How does a small protein grip a surface where greasy side chains, charges and bare backbone lie side by side? That is the problem posed by this site on a carrier domain-containing protein from Desulfovibrionaceae.

Target sequence: MDSLEIMDGVRGIVADIFECDPGTLSAETRLMTDLPCESIDLLEIGARLGQTFRVPVDDEAAFLRSLRYHVSCGGDPEAVIRREYPHLPPERVKALALSLADPDAAPQLCLGDIAAYIRAALPSA

Starting 64-residue minibinder: SLNLSGYSKDTYEFILLLVELYKRLRKQGSTAEEFLKFAKEQFSYDKEAYEFIVAYVREEKKKQ

The predicted pose of the binder on its target:
Amino acid sequence: MDSLEIMDGVRGIVADIFECDPGTLSAETRLMTDLPCESIDLLEIGARLGQTFRVPVDDEAAFLRSLRYHVSCGGDPEAVIRREYPHLPPERVKALALSLADPDAAPQLCLGDIAAYIRAALPSA
Amino acid sequence: SLNLSGYSKDTYEFILLLVELYKRLRKQGSTAEEFLKFAKEQFSYDKEAYEFIVAYVREEKKKQ
Repeated sequence: MDSLEIMDGVRGIVADIFECDPGTLSAETRLMTDLPCESIDLLEIGARLGQTFRVPVDDEAAFLRSLRYHVSCGGDPEAVIRREYPHLPPERVKALALSLADPDAAPQLCLGDIAAYIRAALPSA
Repeated sequence: SLNLSGYSKDTYEFILLLVELYKRLRKQGSTAEEFLKFAKEQFSYDKEAYEFIVAYVREEKKKQ
């Protein structure tokens, strides 16, 4: 399954839950700030991702739940993010590190981060 | 028809959220078995809530 197929699946699930046009969603869409996402919506997204892609979905990793905590514990933020979320591409890790330099930064989770998790969780053919 | 007496407020609220999640997933076409697998993977650390939702799903299946 290629990256476009994964993103299409993620967009379809999210668009259905939030009742929006999947064409308005992109890898850069911020789940927690661009959409009216509540705790039950995250649980539903996680369940449907696991069912659609047939992978176990670890909420912590898929939704970056402790991202701010890990960065706040000190050390090089880029190295910390790379260690804790190895599924994220290097350019995304760098962008997260820069954004989280602001202690009041909004939640950073985007649909691309979820797609990267799914790609890493899928078995090689 | 839910009997939630004897739970802490936090557990009570989480159970209600899990019941609503189950209803959403069943409406979307998930089976009870798929939900129970998900619940075991994601919620079994919270023993009270997990045991409740498992019993709730099993009882709902008996009505069908």

None of these binders has been made or assayed, so all structures and outcomes are predictions. Each mutant is built from, and compared with, the working design, meaning the best binder so far.

## Mutant 1

Problem: In the binder's first helix, Glu20 touches target Ile40, and Leu21 touches target Leu43 and Glu44. What should E20Q with L21F do to binding?

Solution: They are expected to diminish it greatly, and no reliable complex emerges. Phenylalanine may be too bulky, but the pair cannot be separated.

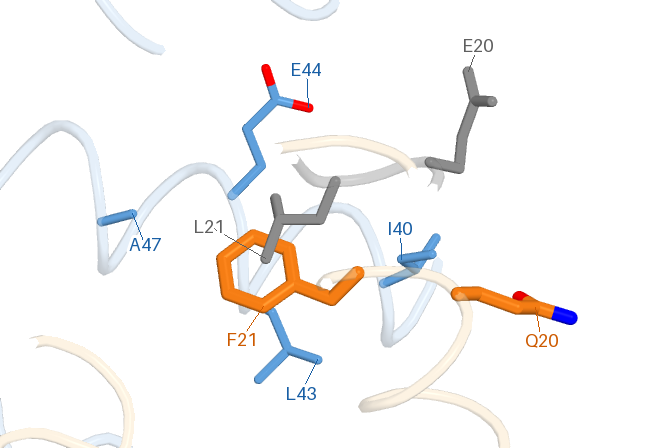
E20Q and L21F, with old side chains gray, new ones orange, and target Ile40, Leu43, Glu44 and Ala47 blue. Each close-up shows one of several predicted models, with close polar atoms joined by dashes; the text goes by what most predictions agree on, which may be fewer bonds.

## Mutant 2

Problem: Binder Arg24 rests on target Ile40 and forms salt bridges with target Asp41 and Glu44. Would R24M leave binding unaffected?

Solution: No, predicted binding drops sharply, and the binder's placement becomes uncertain. Methionine is neutral, so losing the salt bridges is the likely cause.

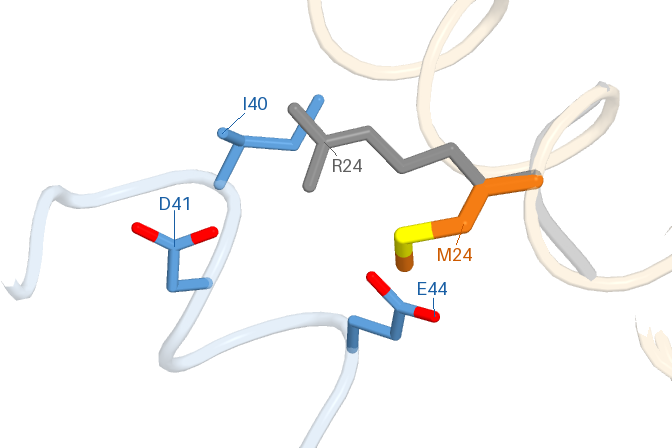
R24M overlaid on the earlier pose, beside target Ile40, Asp41 and Glu44.

## Mutant 3

Problem: Binder Leu17 touches target Ile40 and Leu43, while Gln42, in the binder's second helix, hydrogen-bonds to target Val57's backbone. Would you keep L17Y with Q42F?

Solution: Drop them; modelled binding suffers badly, with no dependable pose. Either ring could crowd the interface.

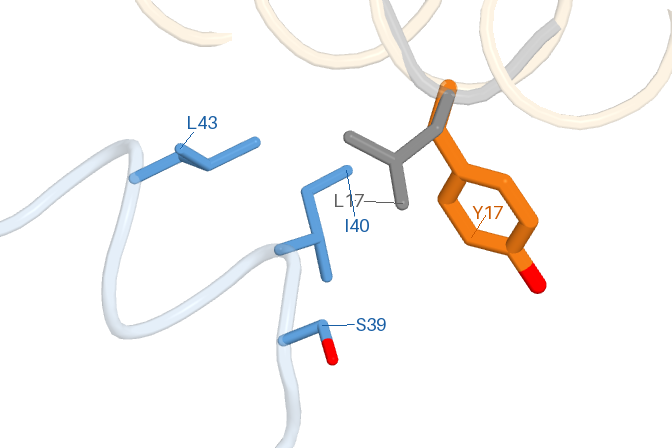
L17Y overlaid on the earlier pose, beside target Ser39, Ile40 and Leu43.

## Mutant 4

Problem: Imagine L21N alone, replacing the leucine against target Leu43 and Glu44. How would affinity compare?

Solution: Predicted affinity is lower, and the docking is unresolved. Polar asparagine probably makes a poor partner for the target's leucine.

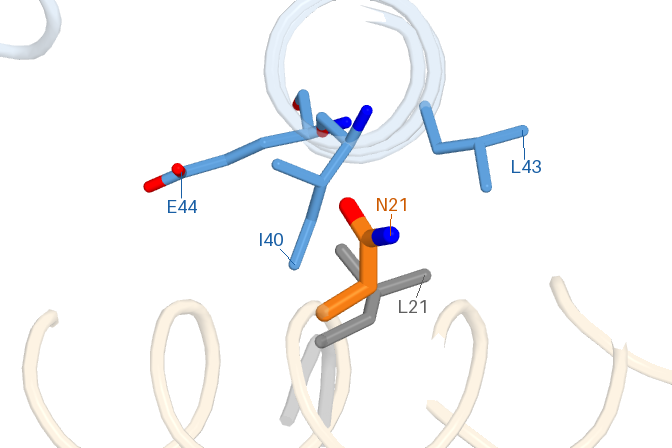
L21N overlaid on the earlier pose, beside target Ile40, Leu43 and Glu44.

## Mutant 5

Problem: Binder Gln42 bonds to target Val57's backbone. Would Q42R help or hurt?

Solution: It is predicted to help greatly and joins the working design. Arginine retains that bond and adds a salt bridge to target Asp59, which plausibly explains the gain.

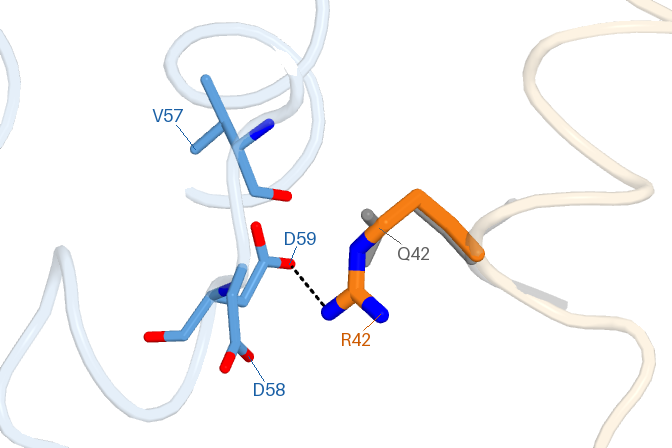
Q42R beside target Val57, Asp58 and Asp59.

## Mutant 6

Problem: Binder Phe38, in the second helix, touches target Ala47; binder Phe43, in the following loop, touches target Leu43. What do you expect from F38I with F43Y?

Solution: They are expected to enhance binding, and both carry forward. Ile38 meets target Gln51, and Tyr43 stays on target Leu43. Binder Leu25 trades target Ala47 for Arg48, and binder Arg42 gains target Gly46. The helices may settle together better, though neither mutation alone can be credited.

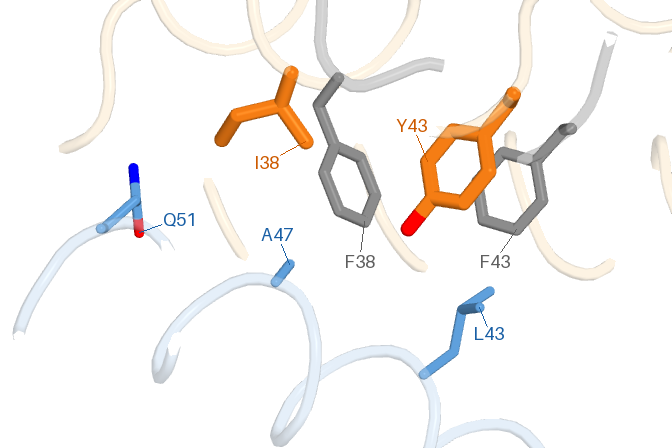
F38I and F43Y beside target Leu43, Ala47 and Gln51.

## Mutant 7

Problem: Binder Arg24 still pairs with target Asp41 and Glu44. Is it true that R24K, which preserves the charge, leaves binding unchanged?

Solution: No, computed binding falls steeply, leaving no trustworthy pose. Lysine's single amine probably cannot span two carboxylates as arginine's broad guanidinium does.

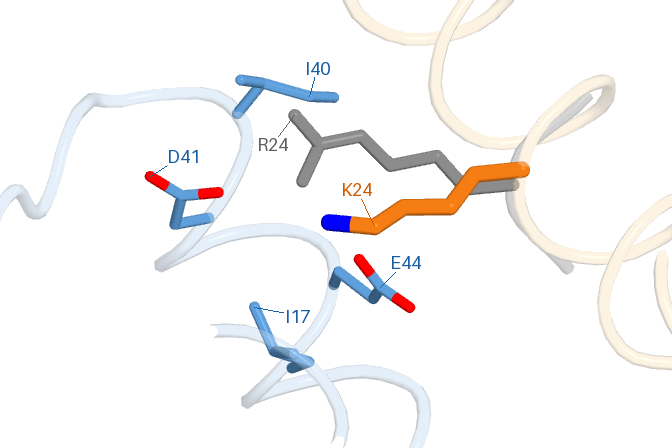
R24K overlaid on the earlier pose, beside target Ile40, Asp41 and Glu44.

## Mutant 8

Problem: Leu25, in the binder's first helix, leans on target Arg48. Would you keep L25F or drop it?

Solution: Drop it; predicted binding is far weaker, and no convincing complex forms. The rigid ring may not fit between the helices.

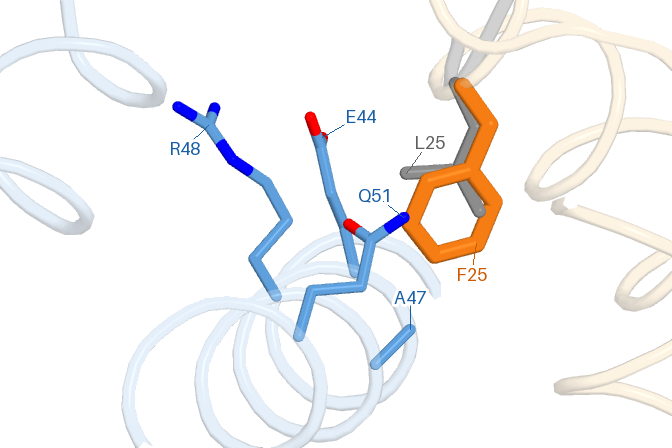
L25F overlaid on the earlier pose, beside target Ala47 and Arg48.

## Mutant 9

Problem: Binder Arg42 contacts target Gly46, Val57 and Asp59. Imagine reverting it with R42Q: how would affinity compare?

Solution: Predicted affinity is higher, so glutamine returns to the working design. It loses the salt bridge but bonds to the backbone of target Gly46 and Val57 and nestles against Pro56 and Val57. Binder Leu25 and Ile38 gain target Ala47, and binder Tyr43 bonds to target Leu43's backbone. The mutations at 38 and 43 apparently let the shorter side chain fit more snugly, so a position's preference can depend on its neighbours.

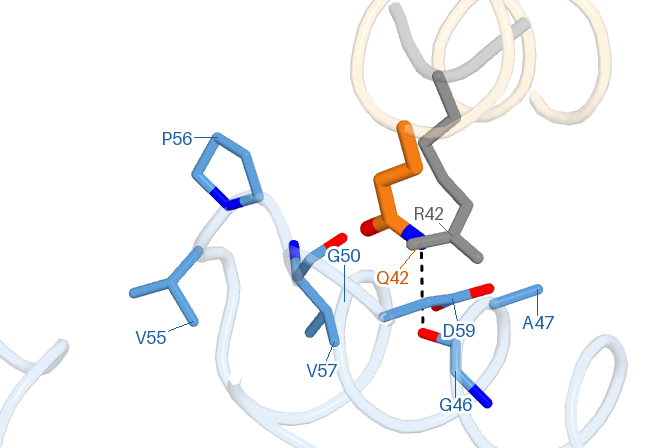
R42Q beside target Gly46, Pro56, Val57 and Asp59.

## Mutant 10

Problem: Glu48, in the binder's third helix, has no lasting target contact. Would E48D help or hurt?

Solution: Neither, really; predicted binding is about the same, and Glu48 stays. Aspartate also finds no partner, presumably why shortening matters little.

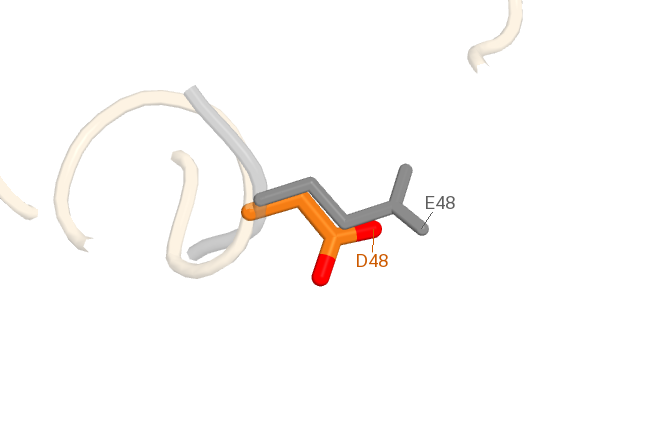
E48D, with no target residue close enough to draw.

## Mutant 11

Problem: Binder Leu21 now sits against target Leu43, Glu44 and Ala47. What effect should L21H have?

Solution: It is expected to diminish binding severely, and the pose is uncertain. Histidine's polar ring likely suits this largely nonpolar spot poorly.

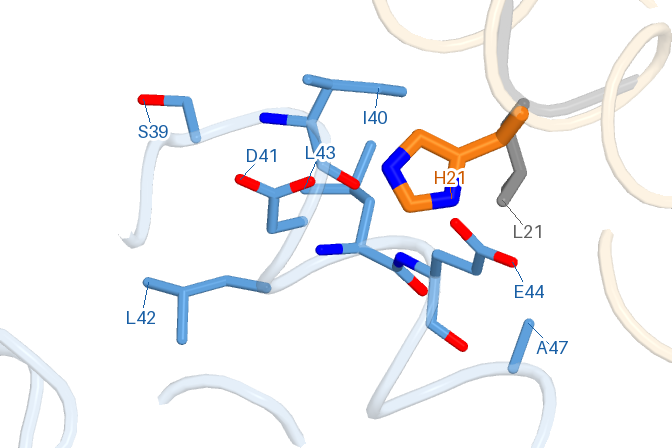
L21H overlaid on the earlier pose, beside target Leu43, Glu44 and Ala47.

## Mutant 12

Problem: Binder Gln42 bonds to the target backbone at Gly46 and Val57. Would Q42F leave binding unaffected?

Solution: No, modelled binding plunges, with no credible docking. Phenylalanine lacks the hydrogen-bond donors that glutamine and arginine share, probably leaving that backbone unsatisfied.

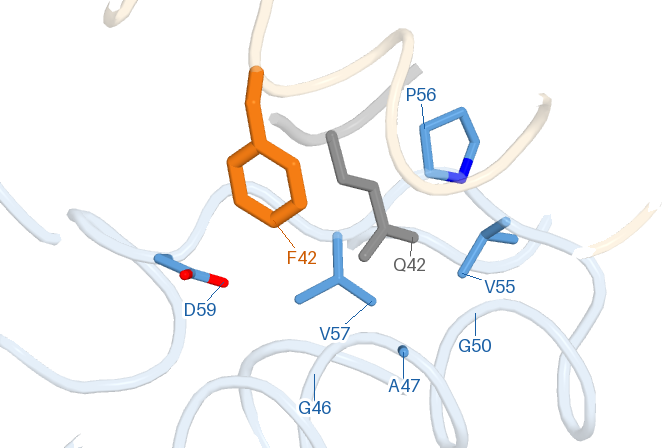
Q42F overlaid on the earlier pose, beside target Gly46, Pro56 and Val57.

## Mutant 13

Problem: Tyr12 and Lys61, in the binder's first and third helices, make no persistent target contact. Would you keep Y12Q with K61E?

Solution: Keep them; predicted binding improves, and both enter the working design. Neither new residue engages the target, so contacts do not explain the gain.

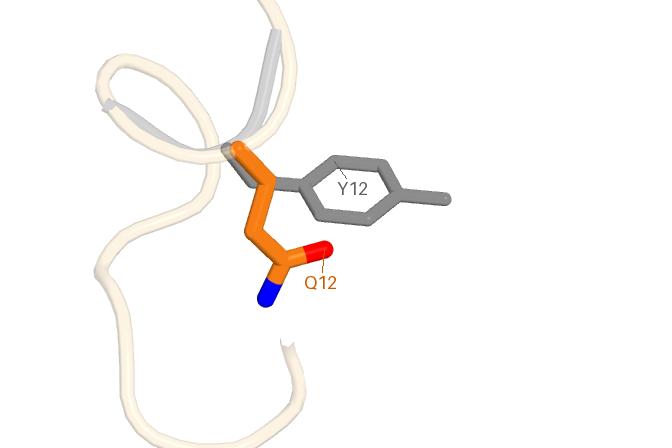
Y12Q, with no target residue close enough to draw.

## Mutant 14

Problem: Imagine R24K with Q42Y, altering the partner of target Asp41 and Glu44 and that of target Gly46 and Val57. How would affinity compare?

Solution: Computed affinity is much lower, with no reliable pose. Lysine's earlier result suggests it could suffice for the loss, so tyrosine's share is unknown.

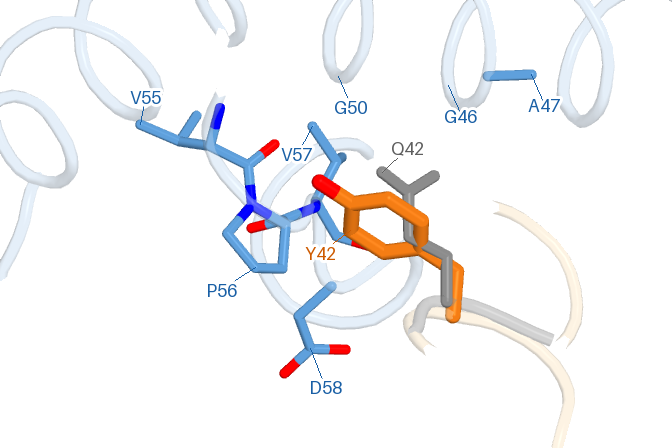
Q42Y overlaid on the earlier pose, beside target Gly46, Pro56 and Val57.

## Mutant 15

Problem: Binder Ile38 touches target Ala47 and Gln51, while binder Gln42 holds the target backbone. Would I38Y with Q42S help or hurt?

Solution: They are predicted to hurt greatly. Tyr38 bonds to target Ala47's backbone, but Ser42 only grazes target Val57. Although binder Leu17 and Gln28 gain contacts, binder Tyr43 loses its bonds to the backbone of target Leu43 and Ala47, and binder Leu21 leaves target Ala47. Serine may be too short, or tyrosine may wedge the helices apart.

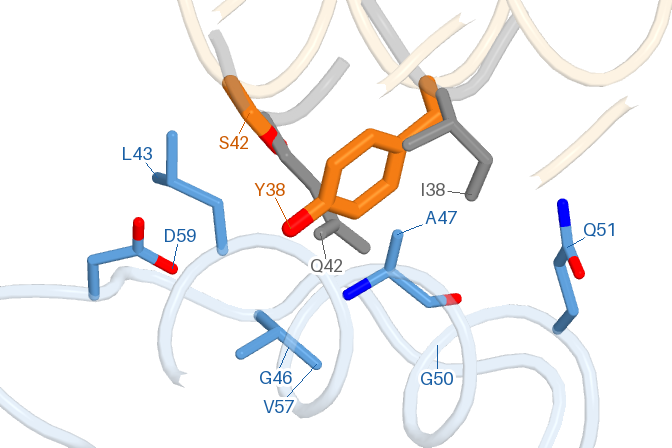
I38Y and Q42S beside target Gly46, Ala47, Gln51 and Val57.

## Mutant 16

Problem: Binder Gln28 just brushes target Asp16, Glu44 and Arg48. What should Q28D do?

Solution: It is expected to have essentially no effect, and Gln28 stays. Aspartate forms a salt bridge with target Arg48 but approaches target Asp16, so attraction and repulsion may cancel.

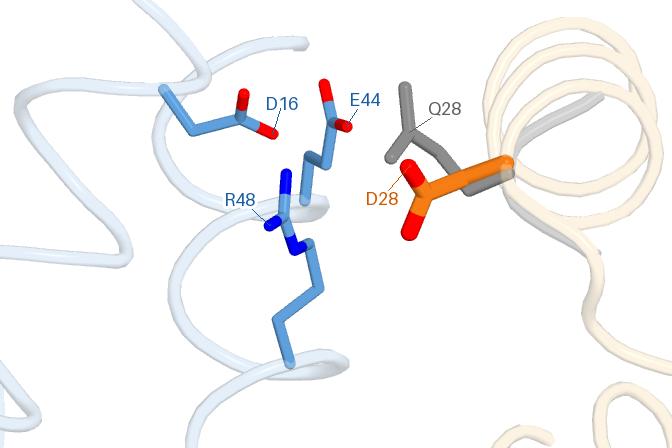
Q28D beside target Asp16, Glu44 and Arg48.

## Mutant 17

Problem: Binder Leu17 touches target Ser39 and Ile40; binder Leu21 touches target Leu43, Glu44 and Ala47. Would L17V with L21I leave binding unchanged?

Solution: No, predicted binding drops heavily, and the binder cannot be placed confidently. Both replacements are hydrophobic, but branching next to the backbone may spoil the fit or destabilize the helix.

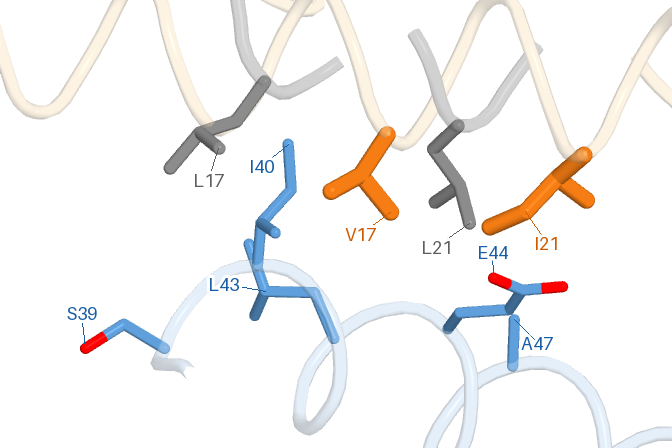
L17V and L21I overlaid on the earlier pose, beside target Ile40, Leu43 and Ala47.

## What the target favors

The best design is mutant 13, which carries Y12Q, F38I, F43Y and K61E and is predicted to bind far better than the start.

Final sequence: SLNLSGYSKDTQEFILLLVELYKRLRKQGSTAEEFLKIAKEQYSYDKEAYEFIVAYVREEEKKQ

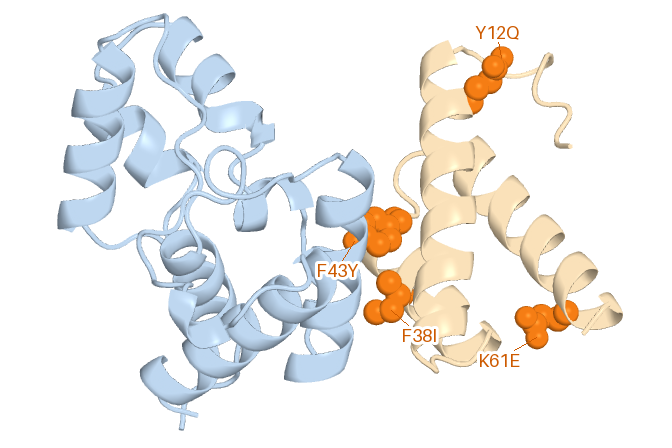
The final complex, with the target pale blue, the binder pale orange and side chains differing from the start as orange spheres.

The predictions favor a first helix with leucines at 17, 21 and 25, covering the target from Ile40 to Arg48, and arginine at 24 to bridge target Asp41 and Glu44. Binder Glu20 adds contact with target Ile40, and binder Ser30 bonds to target Gln51.

They also favor binder Ile38 and Tyr43 as a pair, with a hydrogen-bond donor at 42 long enough to reach the target backbone. Glutamine is preferred alongside that pair, and arginine alongside the original phenylalanines.

They disfavor rings at binder positions 21, 25 and 42, polar residues at 21, and even lysine in place of Arg24. At this site, shape appears to matter as well as charge and greasiness.